# Substitutions in a nanobody against a Streptomyces DUF6197 family protein

The target, a DUF6197 family protein from Streptomyces: MVTLSVTRSRIAAVLNGTADLLEAEGWDPERNSVIFAIDRAAGYVPGKGGSDAEQTTLDAWDALVTHLDGQLVVLWERTPGRTQLQVVTALRRSAVEVMAS

The starting binder, a nanobody numbered sequentially along its chain: EVQLLESGGGLVQPGGSLRLSCAASGFGLRHFYKYWVRQAPGKGPEWVSTITRKKSNTYYADSVKGRFTISRDNSKNTLYLQMNSLRAEDTAVYYCAKDYYFFPPYPDDYRGQGTLVTVSS

The predicted pose of the binder on its target:
Amino acid sequence: MVTLSVTRSRIAAVLNGTADLLEAEGWDPERNSVIFAIDRAAGYVPGKGGSDAEQTTLDAWDALVTHLDGQLVVLWERTPGRTQLQVVTALRRSAVEVMAS
Amino acid sequence: EVQLLESGGGLVQPGGSLRLSCAASGFGLRHFYKYWVRQAPGKGPEWVSTITRKKSNTYYADSVKGRFTISRDNSKNTLYLQMNSLRAEDTAVYYCAKDYYFFPPYPDDYRGQGTLVTVSS
Repeated sequence: MVTLSVTRSRIAAVLNGTADLLEAEGWDPERNSVIFAIDRAAGYVPGKGGSDAEQTTLDAWDALVTHLDGQLVVLWERTPGRTQLQVVTALRRSAVEVMAS
Repeated sequence: EVQLLESGGGLVQPGGSLRLSCAASGFGLRHFYKYWVRQAPGKGPEWVSTITRKKSNTYYADSVKGRFTISRDNSKNTLYLQMNSLRAEDTAVYYCAKDYYFFPPYPDDYRGQGTLVTVSS
């Protein structure tokens, strides 16, 4: 049985991994969005992912939404003037908050 | 495939109330986030409210705090938005949305068709 500490570590790793992907590849709300980067960082593939990968994706989403005070990520990242730094910072702060919870 | 259908909109006077409903089909609401988003004429979409997979976590935009209440009935796969003390600036098409996309694959399909709310004297 996976402990809460191990589960939080996985979620934080996905959030930081997402930030790493976006920094390396360039964030673009149309072509390389947070939505798809989280799934890639979690190793989730539609129709082929295991329940652990799917659950980790959902938990990382929960953490990011919580950090954004409930905002819809799709709209938040498409806000005019949104920068890659803001997106990456939100992901990394979410990871810190998951580990502190 | 998840389909979302909004209803309950209409014409209401300032200070009035409406309750919007969003019926979901495909799978249970407990498996993904639910959002209300609105779009006023000539403006971009505006996030209104969120209820997370765990019902105890609700969130509201500052413009609607204290006036709107989001809720969910998992037995009916239905999301609600209770709107009280309505103002002219609340006039918009209201959409329910999910952050998680289609389950799977991952398209950016975050809303239903919408329901119009008009707040006018």

Every structure and binding effect here is predicted by computation rather than measured in a laboratory.

## Step 1: Alanine 97 to arginine

Say we engineer alanine 97 to arginine into the binder. Gain, loss, or no real change in binding?

Prediction: A large loss.

The binder's Ala97, at the base of its CDR3 loop, has no steady contact with the target. With arginine there, the binder cannot be placed reliably at all. A long, charged side chain may disturb the footing of the loop, though no contact shows this. Alanine stays.

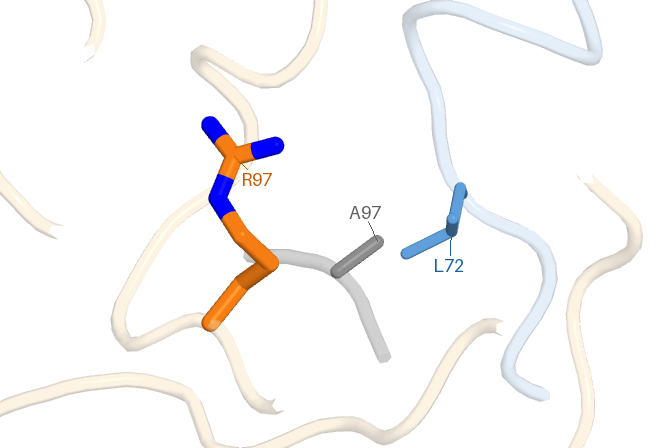
Alanine 97 to arginine, with the old side chain in gray, the new one in orange and target Leu72 in blue. Each close-up shows one of several predicted models, with close polar atoms joined by dashes; the text goes by what most predictions agree on, which may be fewer bonds.

## Step 2: Tyrosine 33 to asparagine

Assuming the tyrosine 33 to asparagine variant is built, does it beat the best design so far at binding the target?

Prediction: Most likely, yes, and by a wide margin.

In CDR1, Tyr33 has no lasting partner, whereas Asn33 hydrogen-bonds to target Asp62. The binder also repositions: its Asp99 gains a hydrogen bond to target Trp61, its Phe102 meets target Thr57, and its Trp47 loses a hydrogen bond to the backbone of target Gly70. A small hydrogen-bond donor seems to suit this acidic spot better than a bulky ring. Asn33 is carried forward.

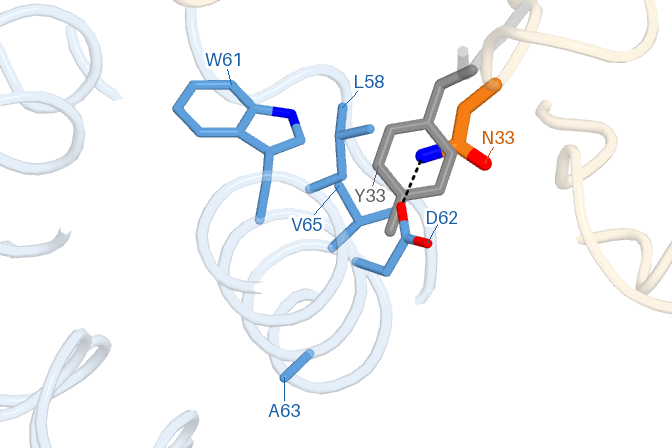
Tyrosine 33 to asparagine, near target Trp61, Asp62 and Val65.

## Step 3: Arginine 53 to lysine

What does arginine 53 to lysine do to binding?

Prediction: It weakens binding greatly.

Arg53, in CDR2, forms salt bridges with Asp59 and Asp62 on a target helix. Lysine keeps the charge but pairs only with Asp62. Arginine's broad guanidinium group can probably span these carboxylates in a way that lysine's amine cannot. Arginine stays.

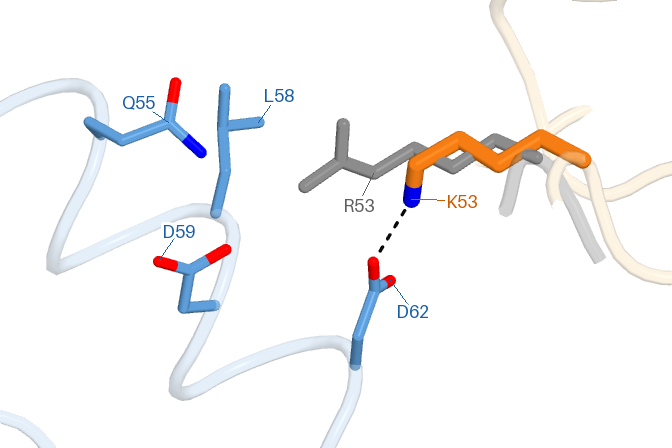
Arginine 53 to lysine, near target Asp59 and Asp62.

## Step 4: Phenylalanine 102 to isoleucine

Is the phenylalanine 102 to isoleucine variant an improvement over the best design so far?

Prediction: No, it's on par.

Phe102, in CDR3, rests against target Ile35, Thr57, Leu58 and Trp61. Isoleucine gives up only Ile35, while the binder's Phe103 picks up target Tyr44 and Leu58, and its Pro104 also reaches Tyr44. A smaller hydrophobic group appears sufficient, perhaps with help from those neighbours. The substitution is not kept.

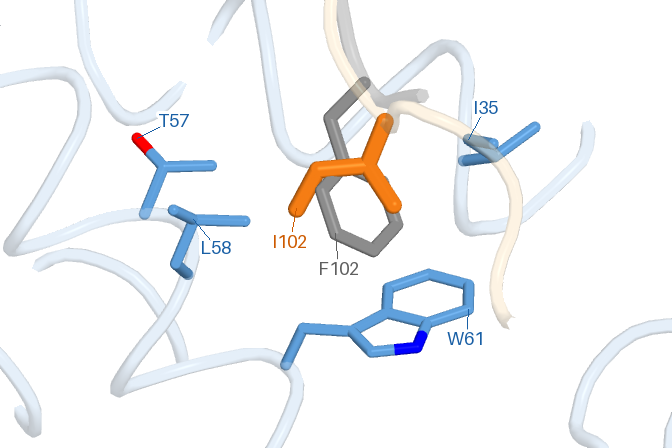
Phenylalanine 102 to isoleucine, among target Ile35, Thr57, Leu58 and Trp61.

## Step 5: Lysine 54 to arginine

May I ask whether lysine 54 to arginine is bad news for binding?

Prediction: No, neither good nor bad.

Either side chain at this CDR2 position forms a salt bridge with target Asp59, although in the variant the binder's Phe102 slips off target Thr57. Unlike its neighbour at 53, this position seems content with either positive group. Lysine stays.

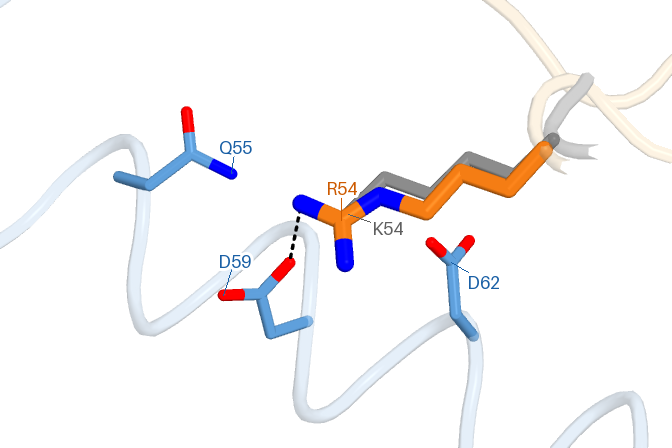
Lysine 54 to arginine, near target Gln55, Asp59 and Asp62.

## Step 6: Tyrosine 35 to isoleucine

Say we put tyrosine 35 to isoleucine into the binder. Gain, loss, or no real change?

Prediction: A large loss.

The binder's Tyr35, in CDR1, lies against target Leu72, and so does isoleucine. But the binder settles differently, bringing its Trp47 onto Leu72 and its Tyr100 onto target Trp61 while its Phe102 leaves target Thr57. Hydrophobicity alone is apparently not enough, and tyrosine's size and shape may help set the binder's orientation. Tyrosine stays.

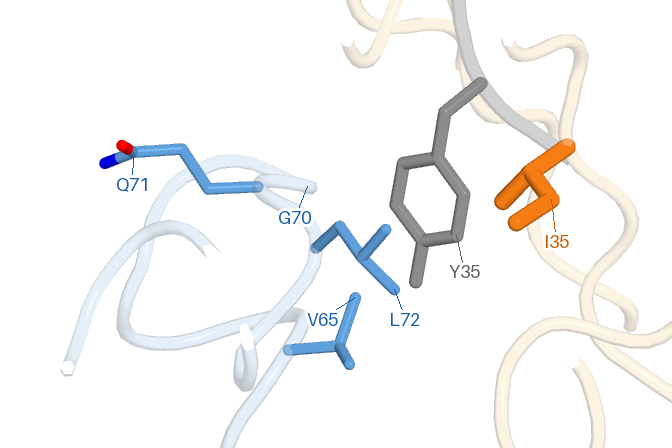
Tyrosine 35 to isoleucine, near target Val65 and Leu72.

## Step 7: Tyrosine 35 to arginine

If the tyrosine 35 to arginine variant is built, does it beat the best design so far?

Prediction: Probably not; it falls far short.

Where tyrosine leans on target Leu72, arginine yields no dependable model of the complex, so there are no new contacts to read. A plausible cause is the cost of pulling a charge out of water and placing it beside a leucine. The substitution is dropped.

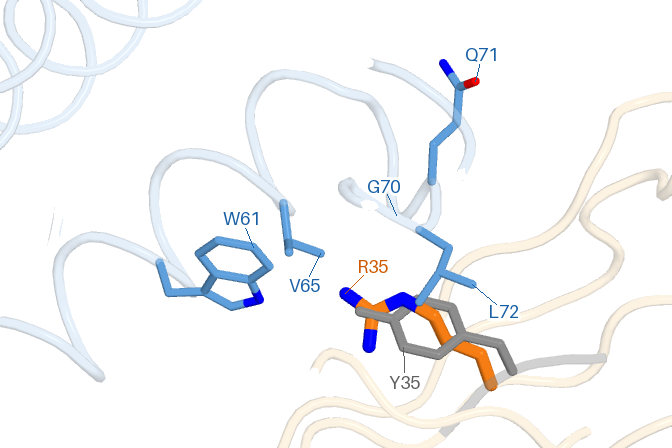
Tyrosine 35 to arginine, with target Trp61, Val65 and Leu72.

## Step 8: Phenylalanine 103 to tyrosine

What does phenylalanine 103 to tyrosine do to binding?

Prediction: Nothing notable; binding holds steady.

Phe103, in CDR3, touches target Asp39 and Glu54. Tyrosine instead lies against target Pro46 and makes a backbone hydrogen bond with Asp39, while the binder's Asp99 loses its hydrogen bond to target Trp61. The gains and losses may roughly cancel. Phenylalanine stays.

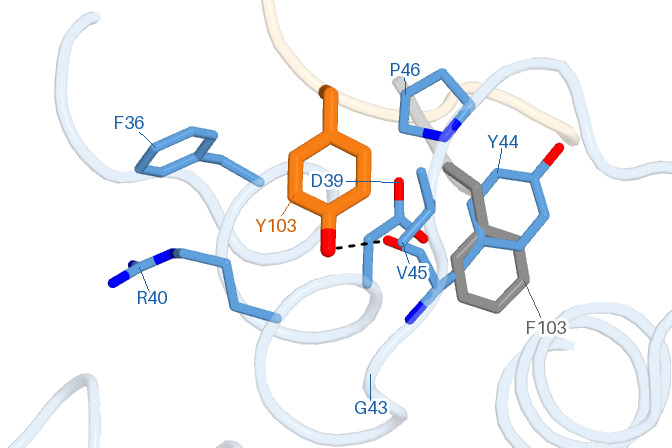
Phenylalanine 103 to tyrosine, with the old binder laid onto the new pose, near target Asp39, Tyr44 and Pro46.

## Step 9: Tyrosine 59 to glutamine

Is tyrosine 59 to glutamine an improvement over the best design so far?

Prediction: No, it's a major setback.

The binder's Tyr59, in CDR2, covers Asp69 and Gly70 in a target loop. With glutamine, no convincing bound arrangement emerges. Glycine leaves the backbone exposed, and a flat ring probably covers that surface better than a flexible polar chain. Tyrosine stays.

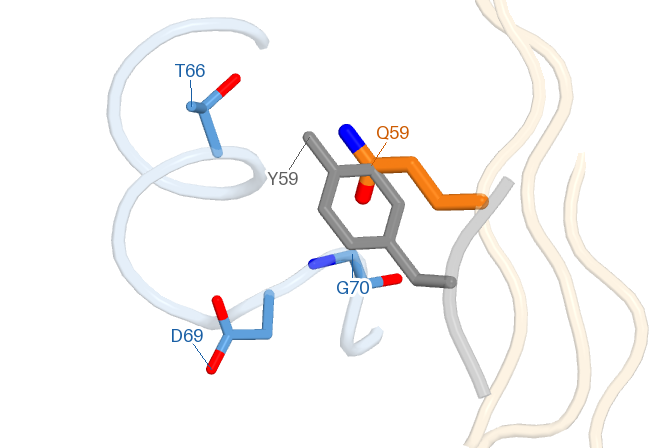
Tyrosine 59 to glutamine, with target Thr66, Asp69 and Gly70.

## Step 10: Phenylalanine 102 to aspartate

If you don't mind my asking, is phenylalanine 102 to aspartate bad news for binding?

Prediction: Yes, very bad news.

Phenylalanine occupies the largely nonpolar patch of target Ile35, Thr57, Leu58 and Trp61, and aspartate leaves the binder's placement uncertain. Since isoleucine is tolerated, the likely trouble is burying a negative charge, more than losing the ring. The substitution is dropped.

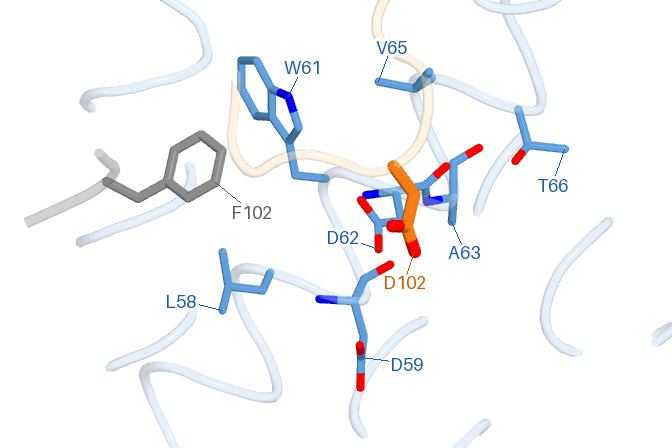
Phenylalanine 102 to aspartate, laid onto the earlier design's pose, with target Leu58, Trp61 and Asp62.

## Step 11: Arginine 53 to methionine

Suppose we engineer arginine 53 to methionine into the binder. Gain, loss, or no real change?

Prediction: A large loss.

Methionine is long but uncharged. The salt bridges to target Asp59 and Asp62 vanish with no stable contact in their place, and the binder's Phe102 loses target Thr57. Reach alone seems of little use against this acidic surface. Arginine stays.

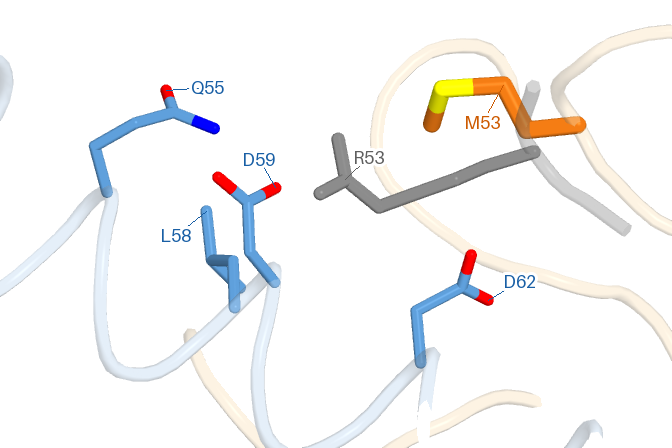
Arginine 53 to methionine, near target Leu58, Asp59 and Asp62.

## Step 12: Phenylalanine 103 to lysine

Assuming we build the phenylalanine 103 to lysine variant, does it beat the best design so far?

Prediction: Probably not; it trails by a long way.

The ring's partners, target Asp39 and Glu54, are acidic, so lysine might look like a natural match. Yet it holds on to nothing, the binder moves, and its Phe102 parts from target Thr57. Given that tyrosine is tolerated, a broad ring seems more useful here than an opposite charge. Phenylalanine stays.

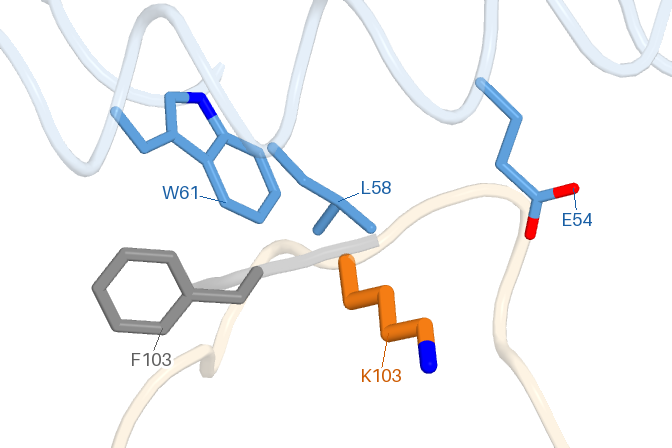
Phenylalanine 103 to lysine, with the old binder laid onto the new pose, near target Glu54, Leu58 and Trp61.

## Step 13: Arginine 53 to glutamine

What does arginine 53 to glutamine do to binding?

Prediction: It weakens binding.

Glutamine can donate hydrogen bonds, but it finds no steady partner where arginine bridges target Asp59 and Asp62. The binder's Phe102 again loses target Thr57. Every replacement tried points to the value of engaging both aspartates, though the contacts do not explain why glutamine costs less than lysine or methionine. Arginine stays.

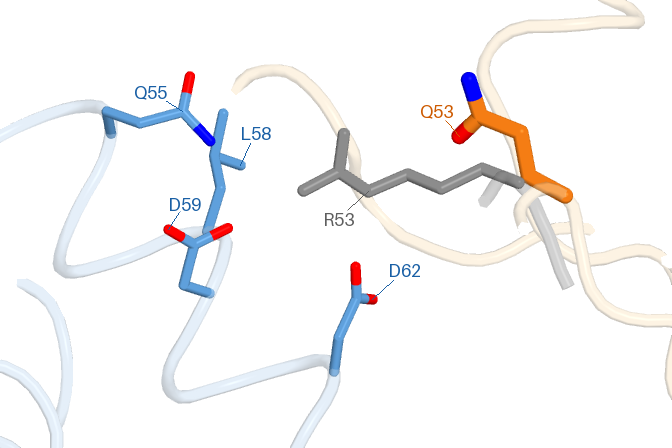
Arginine 53 to glutamine, near target Asp59 and Asp62.

## Step 14: Tyrosine 35 to lysine

Does the tyrosine 35 to lysine variant improve on the best design so far?

Prediction: No, it's a long way backward.

Lysine removes the ring that meets target Leu72, and the complex can no longer be modelled with confidence. Taken with isoleucine and arginine, this suggests that the position needs a large, flat, uncharged side chain. Tyrosine stays.

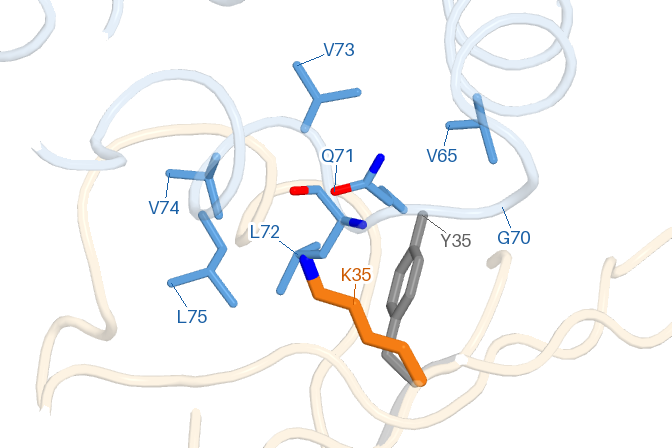
Tyrosine 35 to lysine, laid onto the earlier design's pose, with target Gly70, Gln71 and Leu72.

## Step 15: Aspartate 99 to tryptophan

I would like to ask whether aspartate 99 to tryptophan is bad news for binding.

Prediction: Yes, it's bad news.

Asp99, in CDR3, touches and hydrogen-bonds to target Trp61, but sits near the like charge of target Asp62. Tryptophan removes that repulsion and meets target Leu58 instead. The binder shifts, so that its Tyr100 takes over the Trp61 contacts, its Trp47 reaches target Leu72, and its Phe102 leaves target Thr57. Making room for the bulk may cost more than the new contacts return. Aspartate stays.

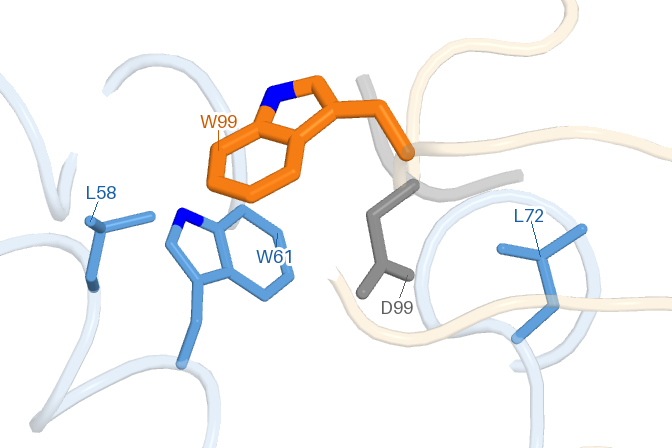
Aspartate 99 to tryptophan, near target Leu58, Trp61 and Leu72.

## Step 16: Tyrosine 100 to proline

Say we engineer tyrosine 100 to proline into the binder. Gain, loss, or no real change?

Prediction: A gain.

Both residues at this CDR3 position sit against target Ile35 and Val74. The new contacts lie elsewhere: the binder's Arg53 presses against target Asp62, and its Phe103 reaches target Tyr44. Replacing the ring may let the loop settle more favorably, and proline's restricted backbone could contribute. Pro100 is carried forward alongside Asn33.

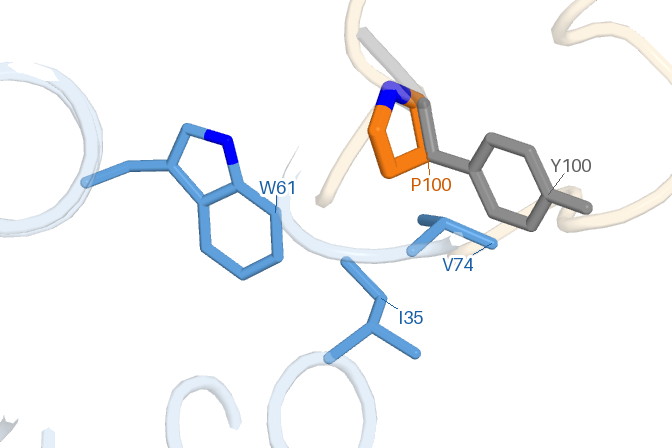
Tyrosine 100 to proline, near target Ile35, Trp61 and Val74.

## Step 17: Phenylalanine 102 to proline

If phenylalanine 102 to proline is added, does the variant beat the best design so far?

Prediction: Probably not; they're about even.

Phe102 now contacts target Ile35, Ile38, Thr57, Leu58 and Trp61. Proline lets go of Ile38 and Trp61, while the binder's Tyr106 gains contact with target Phe36 and a hydrogen bond to target Asp39. As with isoleucine, a smaller nonpolar residue seems acceptable when the rest of the loop compensates. Phenylalanine stays.

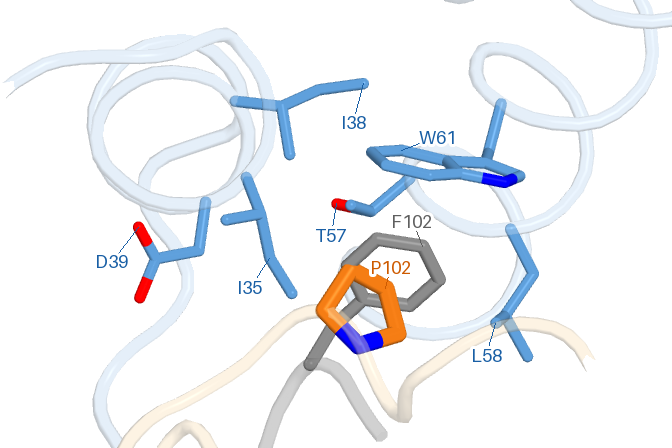
Phenylalanine 102 to proline, among target Ile35, Ile38, Thr57, Leu58 and Trp61.

## Step 18: Proline 100 to arginine

What does proline 100 to arginine do to binding?

Prediction: Nothing notable; binding stays about level.

Arginine trades proline's contacts with target Ile35 and Val74 for a salt bridge to target Asp39 and contact with target Trp61. The binder's Asp99 is no longer close to target Asp62, but its Phe102 loses target Ile35 and Leu58. These changes appear to balance, which suggests that proline's rigidity is not essential. Proline stays.

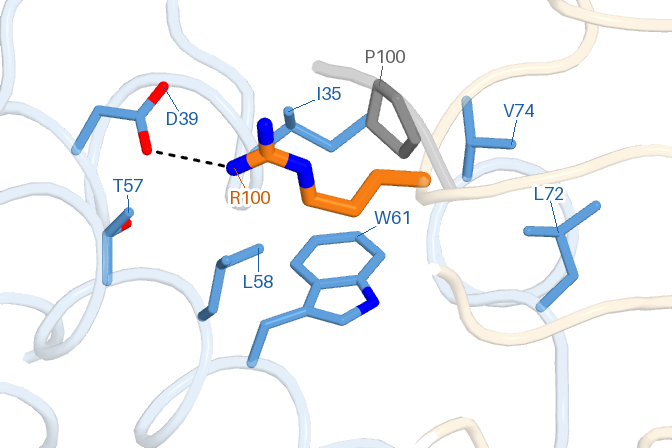
Proline 100 to arginine, near target Ile35, Asp39, Trp61 and Val74.

## The resulting design

The best design overall carries tyrosine 33 to asparagine and tyrosine 100 to proline. It is predicted to bind far better than the starting nanobody, and its interface is modelled with confidence.

Its sequence: EVQLLESGGGLVQPGGSLRLSCAASGFGLRHFNKYWVRQAPGKGPEWVSTITRKKSNTYYADSVKGRFTISRDNSKNTLYLQMNSLRAEDTAVYYCAKDPYFFPPYPDDYRGQGTLVTVSS

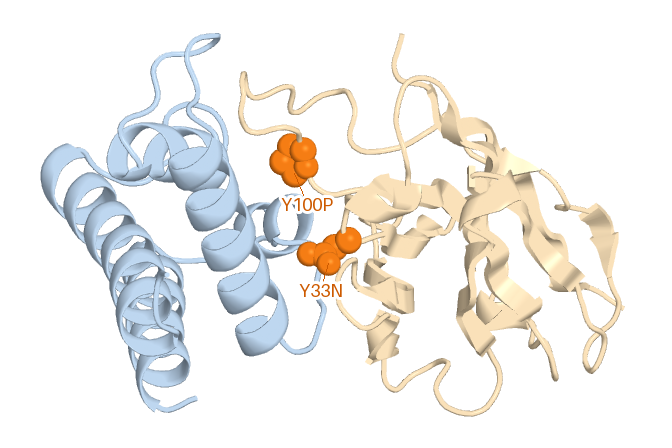
The whole final complex, with the target in pale blue, the binder in pale orange and the substituted side chains, Asn33 and Pro100, as orange spheres.

## What does this target want from a binder?

At the target's acidic Asp59 and Asp62, the predictions favor specific polar partners: a small hydrogen-bond donor, asparagine, at binder position 33, arginine at 53 to span the aspartates, and either lysine or arginine at 54.

Along the target loop from Asp69 to Leu72, they favor keeping the rings of the binder's Tyr35 and Tyr59. The binder's Trp47 and Thr50 also meet this loop, and its Val37 and Pro45 meet target Leu75, though none of these is varied here.

In CDR3, they favor a nonpolar residue at 102 for the patch around target Leu58 and Trp61, an aromatic ring at 103, and aspartate over tryptophan at 99. At 100, proline is preferred to tyrosine, and arginine does about as well through different contacts.

The predictions argue against a positive charge at binder positions 35, 97 or 103, a negative charge at 102, and giving up Tyr35, Arg53 or Tyr59. Although this face of the target is rich in acidic residues, they favor a positive side chain only where it actually reaches a partner.